Q: What is the target, and where is its site?

A: It is a putative bacterial pterin-4-alpha-carbinolamine dehydratase. The site spans helices near either end of the chain and adjoining loop residues. The binding labels here rest on predicted structures, so structures and outcomes alike are computed, not measured.

Q: The target sequence is: MATLSEAELQEGLERLAGWQVVEGRLEKTFAFKTYPEGVAFAVKVALLAERTDHHPDSLEVRWGQVRVAYVTHSAGGITRLDLEAAAQVDALV

The starting nanobody is: DVQLQESGGGSVQAGGSLTLSCTASGLIDIAPVMGWYRQAPGKERELIATIRSNGIANYKDSVQGRFIITRDNTGDNTKSTVTLQMNRLKPEDTAVYYCNTYNFRTGTHTWGQGTRVTVSS

Backbone model:
Amino acid sequence: MATLSEAELQEGLERLAGWQVVEGRLEKTFAFKTYPEGVAFAVKVALLAERTDHHPDSLEVRWGQVRVAYVTHSAGGITRLDLEAAAQVDALV
Amino acid sequence: DVQLQESGGGSVQAGGSLTLSCTASGLIDIAPVMGWYRQAPGKERELIATIRSNGIANYKDSVQGRFIITRDNTGDNTKSTVTLQMNRLKPEDTAVYYCNTYNFRTGTHTWGQGTRVTVSS
């Protein structure tokens, strides 16, 4: 899977909601009113990753927030696998 | 395999309203995002609104507050209808409006044939 050009990445970002490129990774922070809601969401993200065999580079649970970051290390950058995963994670909210 | 059919275009005076509709069929699974684009004469096609499968919408600034995108997923995931309610229309909204799905895995778009909206002053 090839890394995305800047134009390809921007095209994908326009069709996602709230995802940004931060330090070379595709990231989004999700807010929740309660800690258990965030934990439950993080579990859904982890299970999605197992079903699709594409795991977030980081999955961080904090009080009221979950930060999800994707990158494709084997490609050395962000790929369409990362964009697809981001769209799938959004559907879990 | 996926087919999109738009309807609802027409002519209206400035300040008026129109509702566009798009039916997606032939879906294997629910499309994660659907959207509306428009293309004015001599301009590039531009994205104006998106809606995710869970109903969350985003809008281009030029239509924010005037246009409302909604989505109804009929049955199991093989058919979806997306609606664009366009209010307080301006002559600059004159364009051909296209329904779209985007495949994040392949980077490919599926387009409808377009529906023309004309707004006269």

Numbering runs sequentially along each chain. The first step mutates the binder's CDR3 Arg105, which packs against target Leu81 and forms a salt bridge with Glu84, to Lys. What would you expect that to do to binding?

A: Probably weaken it. No reliable pose emerges. Lysine keeps the charge, so arginine's reach and broad guanidinium group may matter.

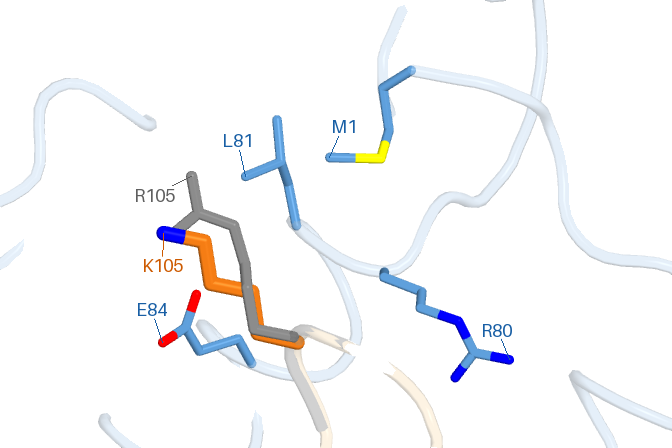
Arg105 to Lys near target Leu81 and Glu84, with the old side chain gray, the new orange and target residues blue. These views use one predicted model apiece and draw its polar contacts as dashes; the discussion ignores those that don't recur across predictions.

Q: Binder Tyr102, in CDR3, lies against target Glu11 and Arg15 and hydrogen-bonds to Arg80. Sort Tyr102 to Leu: stronger binder, weaker binder or no change?

A: A much weaker binder, by prediction, with no dependable placement. Leucine lacks both ring and hydroxyl, which likely suit these long, charged neighbors.

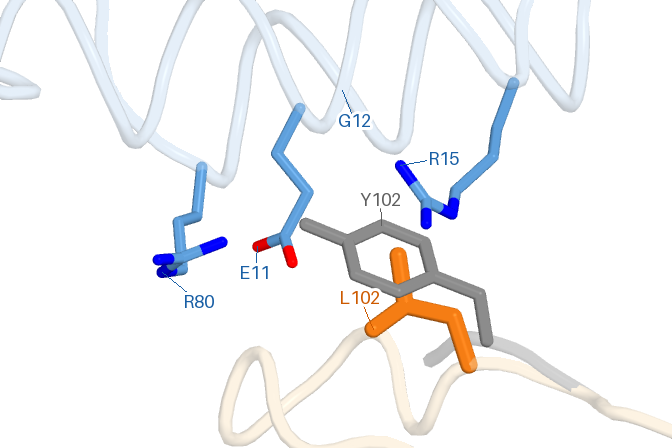
Tyr102 to Leu, overlaid on the earlier pose, near target Glu11, Arg15 and Arg80.

Q: Predict the consequence for engagement of binder Tyr102 to Trp, Asn54 to Leu and Asn58 to Asp. In CDR2, Asn54 grazes target Asp90 and Val93, while Asn58 has no lasting contact.

A: Probably far weaker engagement. The pose becomes uncertain. Losing tyrosine's hydrogen bond is plausible as a cause, but the mutations cannot be separated.

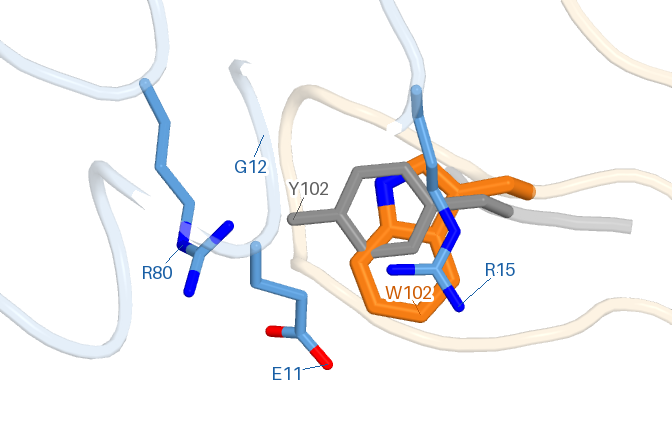
Tyr102 to Trp near target Glu11, Arg15 and Arg80.

Q: What would you expect from binder Tyr102 to Trp with Gly107 to Tyr? That glycine skims target Glu11 and Arg80.

A: Probably much weaker binding, without a trustworthy pose. Both mutations add bulk beside the same target residues, so crowding is possible.

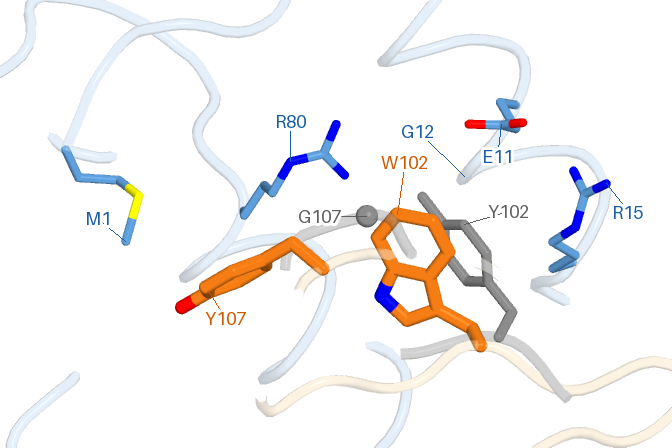
Tyr102 to Trp and Gly107 to Tyr, overlaid on the earlier pose, near target Glu11 and Arg80.

Q: Which bin takes binder Tyr102 to Phe with Thr106 to Ile? Thr106 brushes target Arg80.

A: Much weaker predicted binder, with placement unresolved. Phenylalanine keeps the ring, hinting that the hydroxyl matters, although Ile106 could also be responsible.

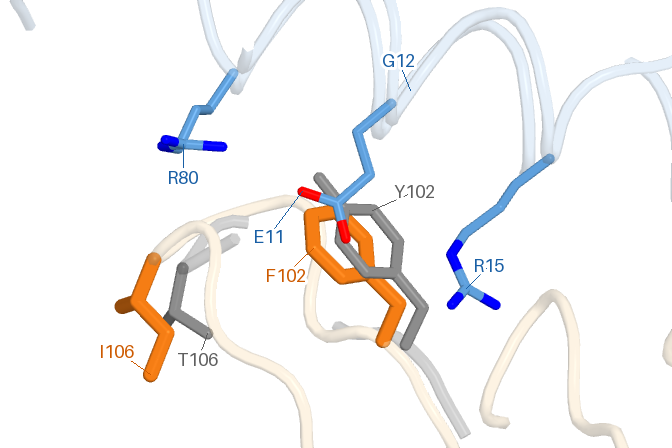
Tyr102 to Phe and Thr106 to Ile near target Glu11, Arg15 and Arg80.

Q: Binder Arg52 rests on target Ala17, and Phe104 nestles among target Gly12, Arg15, Leu16, Leu83, Glu84 and Ala87. Predict engagement after Arg52 to Leu, Tyr102 to His and Phe104 to Ile.

A: Probably far weaker. No convincing arrangement appears, perhaps because two closely packed aromatic residues shrink together.

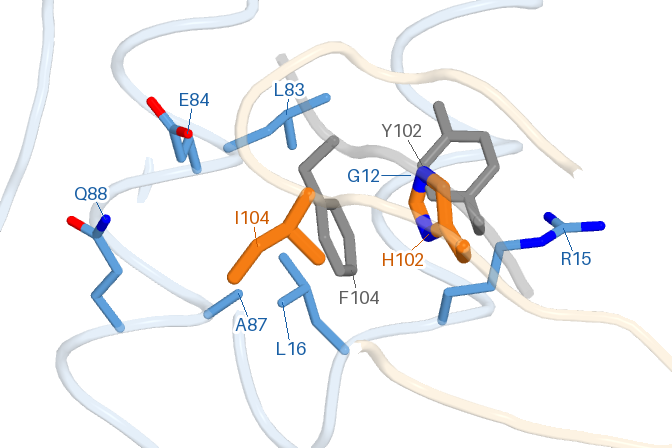
Phe104 to Ile and Tyr102 to His, overlaid on the earlier pose, near target Arg15, Leu16 and Leu83.

Q: What would you expect from binder Arg52 to Tyr, Asn54 to Trp and Thr106 to Asp, at those contacts with target Ala17, Asp90 and Arg80 respectively?

A: Probably a large loss of binding. The pose is unreliable even with Tyr102 and Phe104 intact. Large rings may crowd CDR2, but no contacts identify the cause.

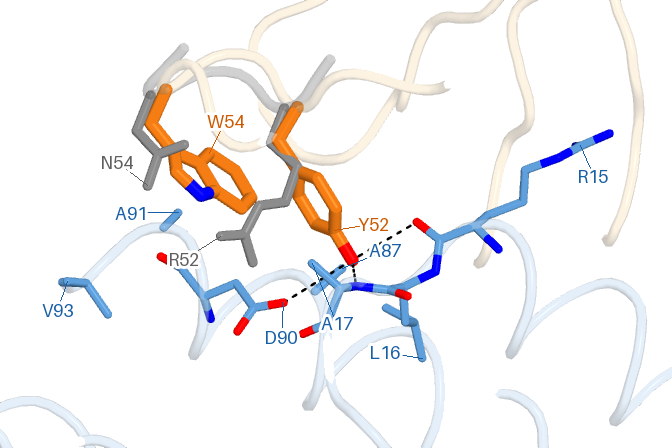
Arg52 to Tyr and Asn54 to Trp near target Ala17, Asp90 and Val93.

Q: Sort binder Arg52 to Ala with His109 to Ser. Arg52 meets target Ala17, and His109 hydrogen-bonds to target Glu11.

A: Stronger predicted binder, and both mutations enter the running best. Ala52 has no persistent contact, and Ser109 only grazes target Arg15. The contacts don't explain the gain, though they suggest the old interactions were dispensable.

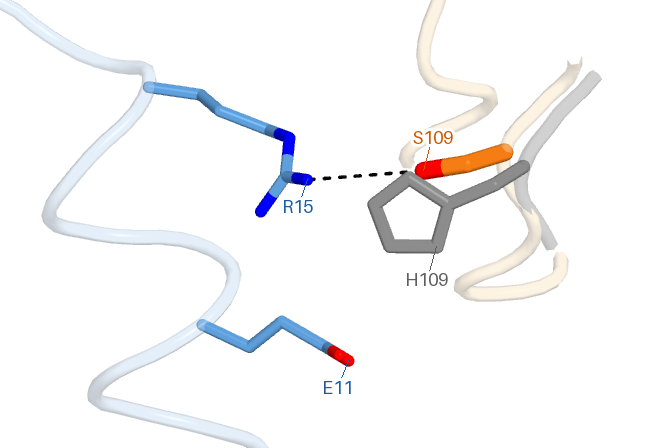
His109 to Ser near target Glu11 and Arg15.

Q: Predict engagement after binder Ala31 to Ser, Ala52 to Leu and Ile56 to Leu. Neither alanine holds a contact, and Ile56 brushes target Asp90.

A: Probably stronger, and all three carry forward. Leu52 and Leu56 pack against Asp90, binder Val33 now meets target Arg15, and Ser31 stays free. Closer packing may explain it, though no single mutation can take credit.

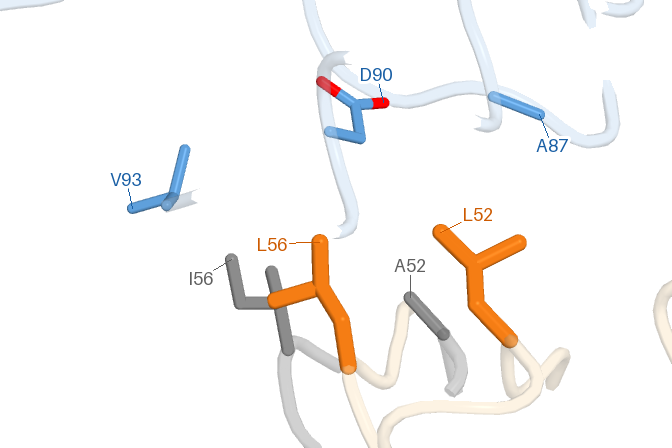
Ile56 to Leu and Ala52 to Leu near target Ala87, Asp90 and Val93.

Q: Binder Asn100 makes slight contact with target Arg15. What would you expect from Asn100 to Tyr?

A: Probably weaker binding. Tyr100 lies against Arg15, but binder Val33 loses its contact there. The ring may displace existing packing instead of adding to it.

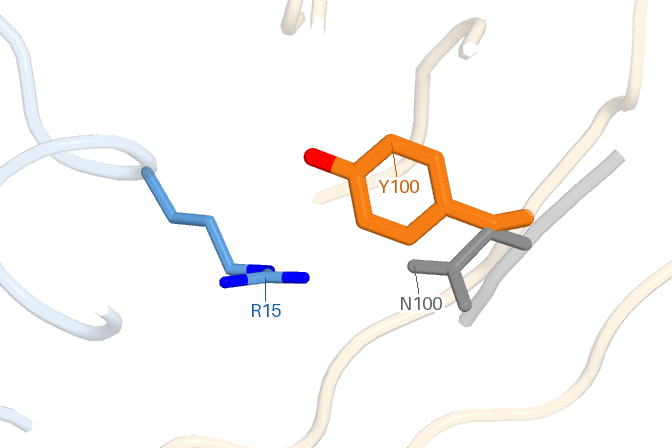
Asn100 to Tyr beside target Arg15.

Q: Sort binder Phe104 to Tyr, in the pocket around target Leu16, Leu83 and Ala87.

A: Weaker predicted binder. Tyrosine keeps most contacts but loses target Arg15. A hydroxyl is probably awkward in this largely nonpolar pocket.

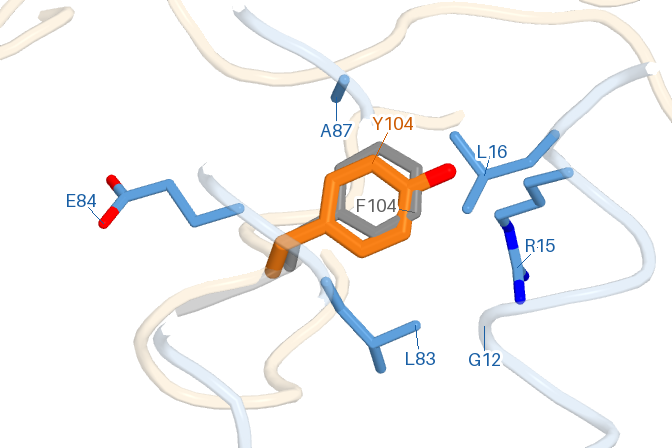
Phe104 to Tyr among target Arg15, Leu16, Leu83 and Ala87.

Q: Predict engagement after binder Phe104 to Trp in that pocket, Leu56 to Phe against target Asp90, and Thr106 to Ser at the edge of target Arg80.

A: Probably far weaker. Phe56 and Ser106 keep the same partners, but Trp104 loses target Gly12 and binder Val33 leaves target Arg15. Tryptophan may be too big, though it isn't tested alone.

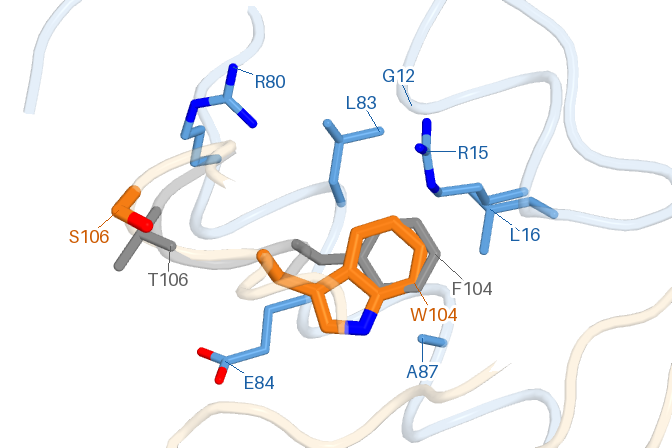
Phe104 to Trp and Thr106 to Ser near target Gly12, Arg80 and Leu83.

Q: What would you expect from binder Asn58 to Asp, Tyr102 to Arg and Phe104 to Asn? Asn58 now skims target Leu16 and Ala17, Tyr102 also reaches target Gly12, and Phe104 fills its pocket.

A: Probably much weaker binding, with no credible pose. Both rings disappear, and Arg102 may be repelled by target Arg15 and Arg80.

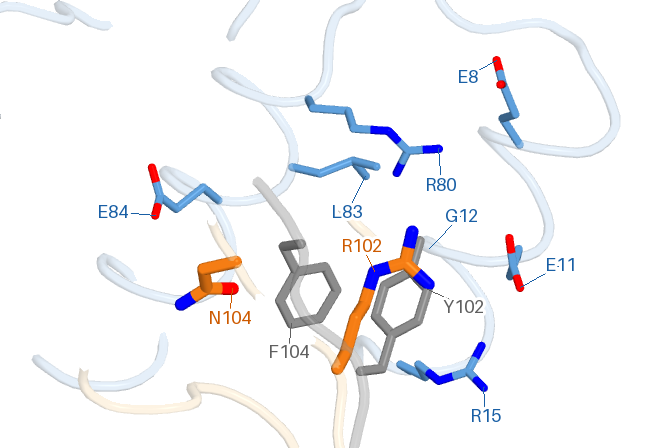
Phe104 to Asn and Tyr102 to Arg, overlaid on the earlier pose, near target Arg15, Arg80 and Leu83.

Q: Binder Asn103 has no lasting target contact. Which bin takes Asn103 to Tyr?

A: Stronger predicted binder, and it joins the running best. Tyr103 makes no lasting contact either, so the interface offers no explanation. It might steady the loop between Tyr102 and Phe104.

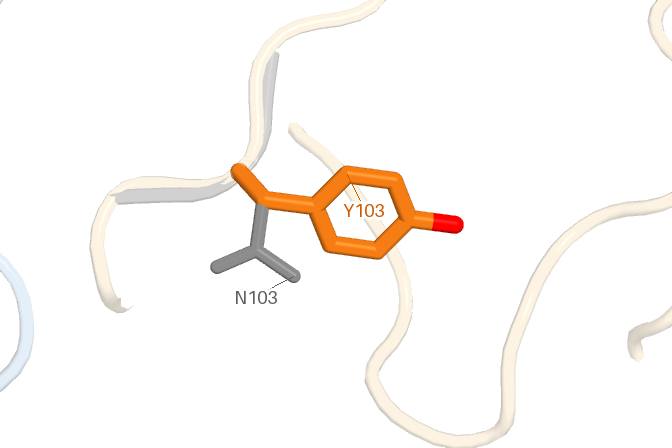
Asn103 to Tyr, with no target residue close enough to draw.

Q: Predict engagement after binder Asp29 to Ser and Thr108 to Glu, neither of which holds a target contact.

A: Probably about unchanged, so the running best stands. Both replacements also stay clear of the target, which likely explains the indifference.

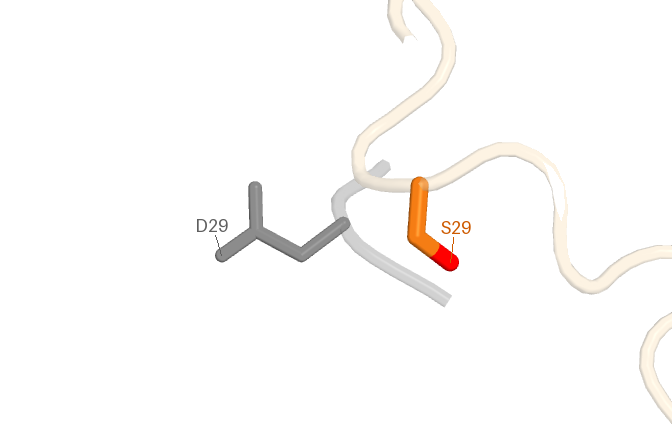
Asp29 to Ser, with no target residue close enough to draw.

Q: What would you expect from binder Tyr102 to Glu, beside target Glu11, Arg15 and Arg80, with Phe104 to Ile in the pocket?

A: Probably far weaker binding, with no settled pose. Glutamate could pair with the arginines, but it also faces Glu11, and the packing of both rings is presumably missed.

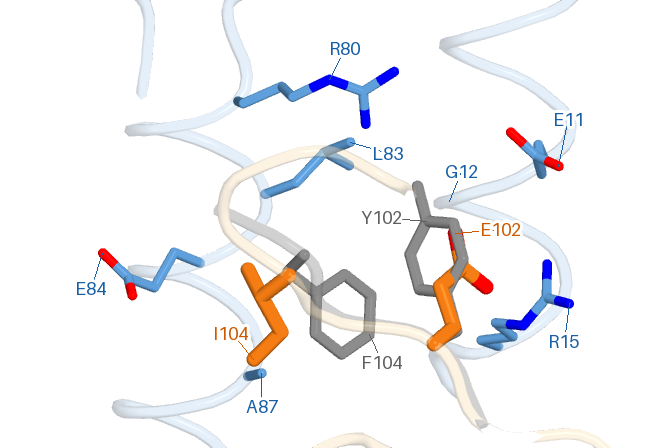
Phe104 to Ile and Tyr102 to Glu, overlaid on the earlier pose, near target Glu11, Arg15 and Leu83.

Q: With Tyr103 now beside it, binder Phe104 keeps the same pocket contacts. Sort Phe104 to Tyr in this setting.

A: Much weaker predicted binder. Tyr104 hydrogen-bonds to the backbone of target Arg15, and its own backbone bonds to target Arg80, but packing against Arg15 is lost again. The new bonds apparently cannot replace phenylalanine's fit.

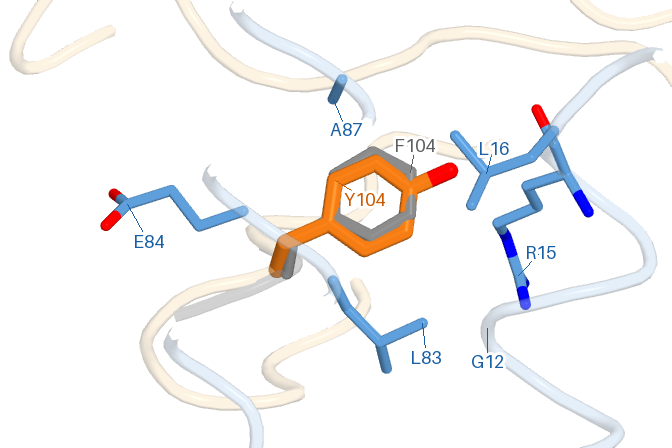
Phe104 to Tyr among target Gly12, Arg15, Leu16 and Leu83.

Q: Binder Asn58 now rests against target Ala17. Predict engagement after Asn58 to Ser.

A: Probably much the same, so Asn58 stays. Serine only brushes Ala17, while binder Phe104 gains a backbone hydrogen bond to target Arg80. The small shifts may offset each other.

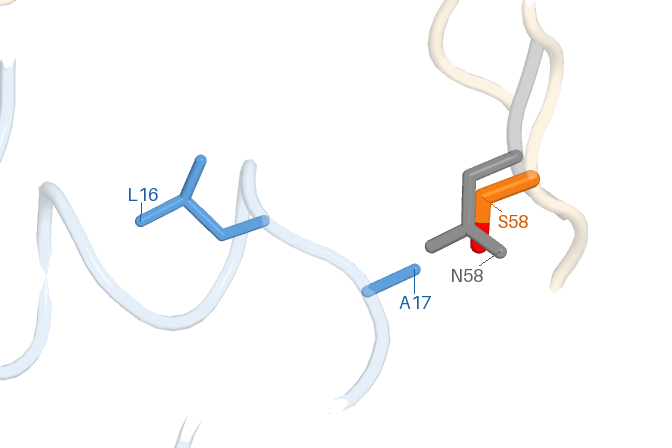
Asn58 to Ser near target Leu16 and Ala17.

Q: Which design is best overall?

A: The one carrying Ser31, Leu52, Leu56, Tyr103 and Ser109. It is predicted to bind far better than the start, with moderate confidence in its interface.

Its sequence is: DVQLQESGGGSVQAGGSLTLSCTASGLIDISPVMGWYRQAPGKERELIATILSNGLANYKDSVQGRFIITRDNTGDNTKSTVTLQMNRLKPEDTAVYYCNTYYFRTGTSTWGQGTRVTVSS

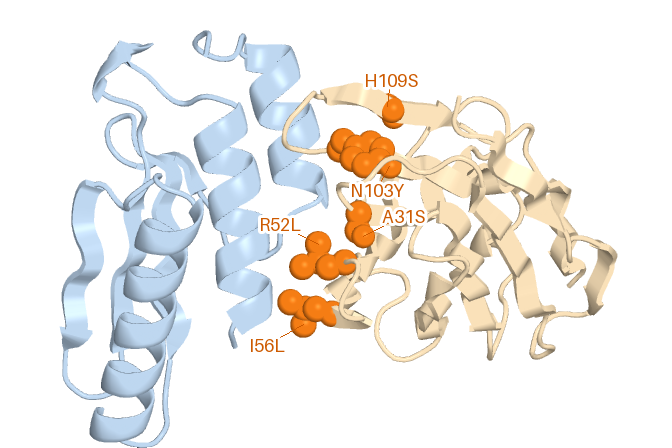
The final complex, with target pale blue, binder pale orange and side chains that differ from the start as orange spheres.

Q: What does this target want from a binder?

A: The predictions favor a CDR3 core of Tyr102, Phe104 and Arg105. Position 102 wants a hydroxyl-bearing ring that lies along target Glu11, Gly12 and Arg15 and bonds to Arg80. Position 104 wants a plain aromatic ring by target Leu16, Leu83 and Ala87, and 105 wants arginine for target Glu84.

Around that core, binder Val33, Tyr37, Leu47, Thr50 and Asn100 surround target Arg15, with Tyr37 and Leu47 also meeting Glu14. In CDR2, Asn54 bonds to the backbone of target Ala91, Leu56 packs on Asp90 and Asn58 meets Ala17. Tyrosine is favored at binder position 103 despite making no steady contact.

The predictions argue against replacing the core residues, even with close relatives, and against a bulky ring at 100. Large rings in CDR2 look risky too, though they appear only alongside other mutations.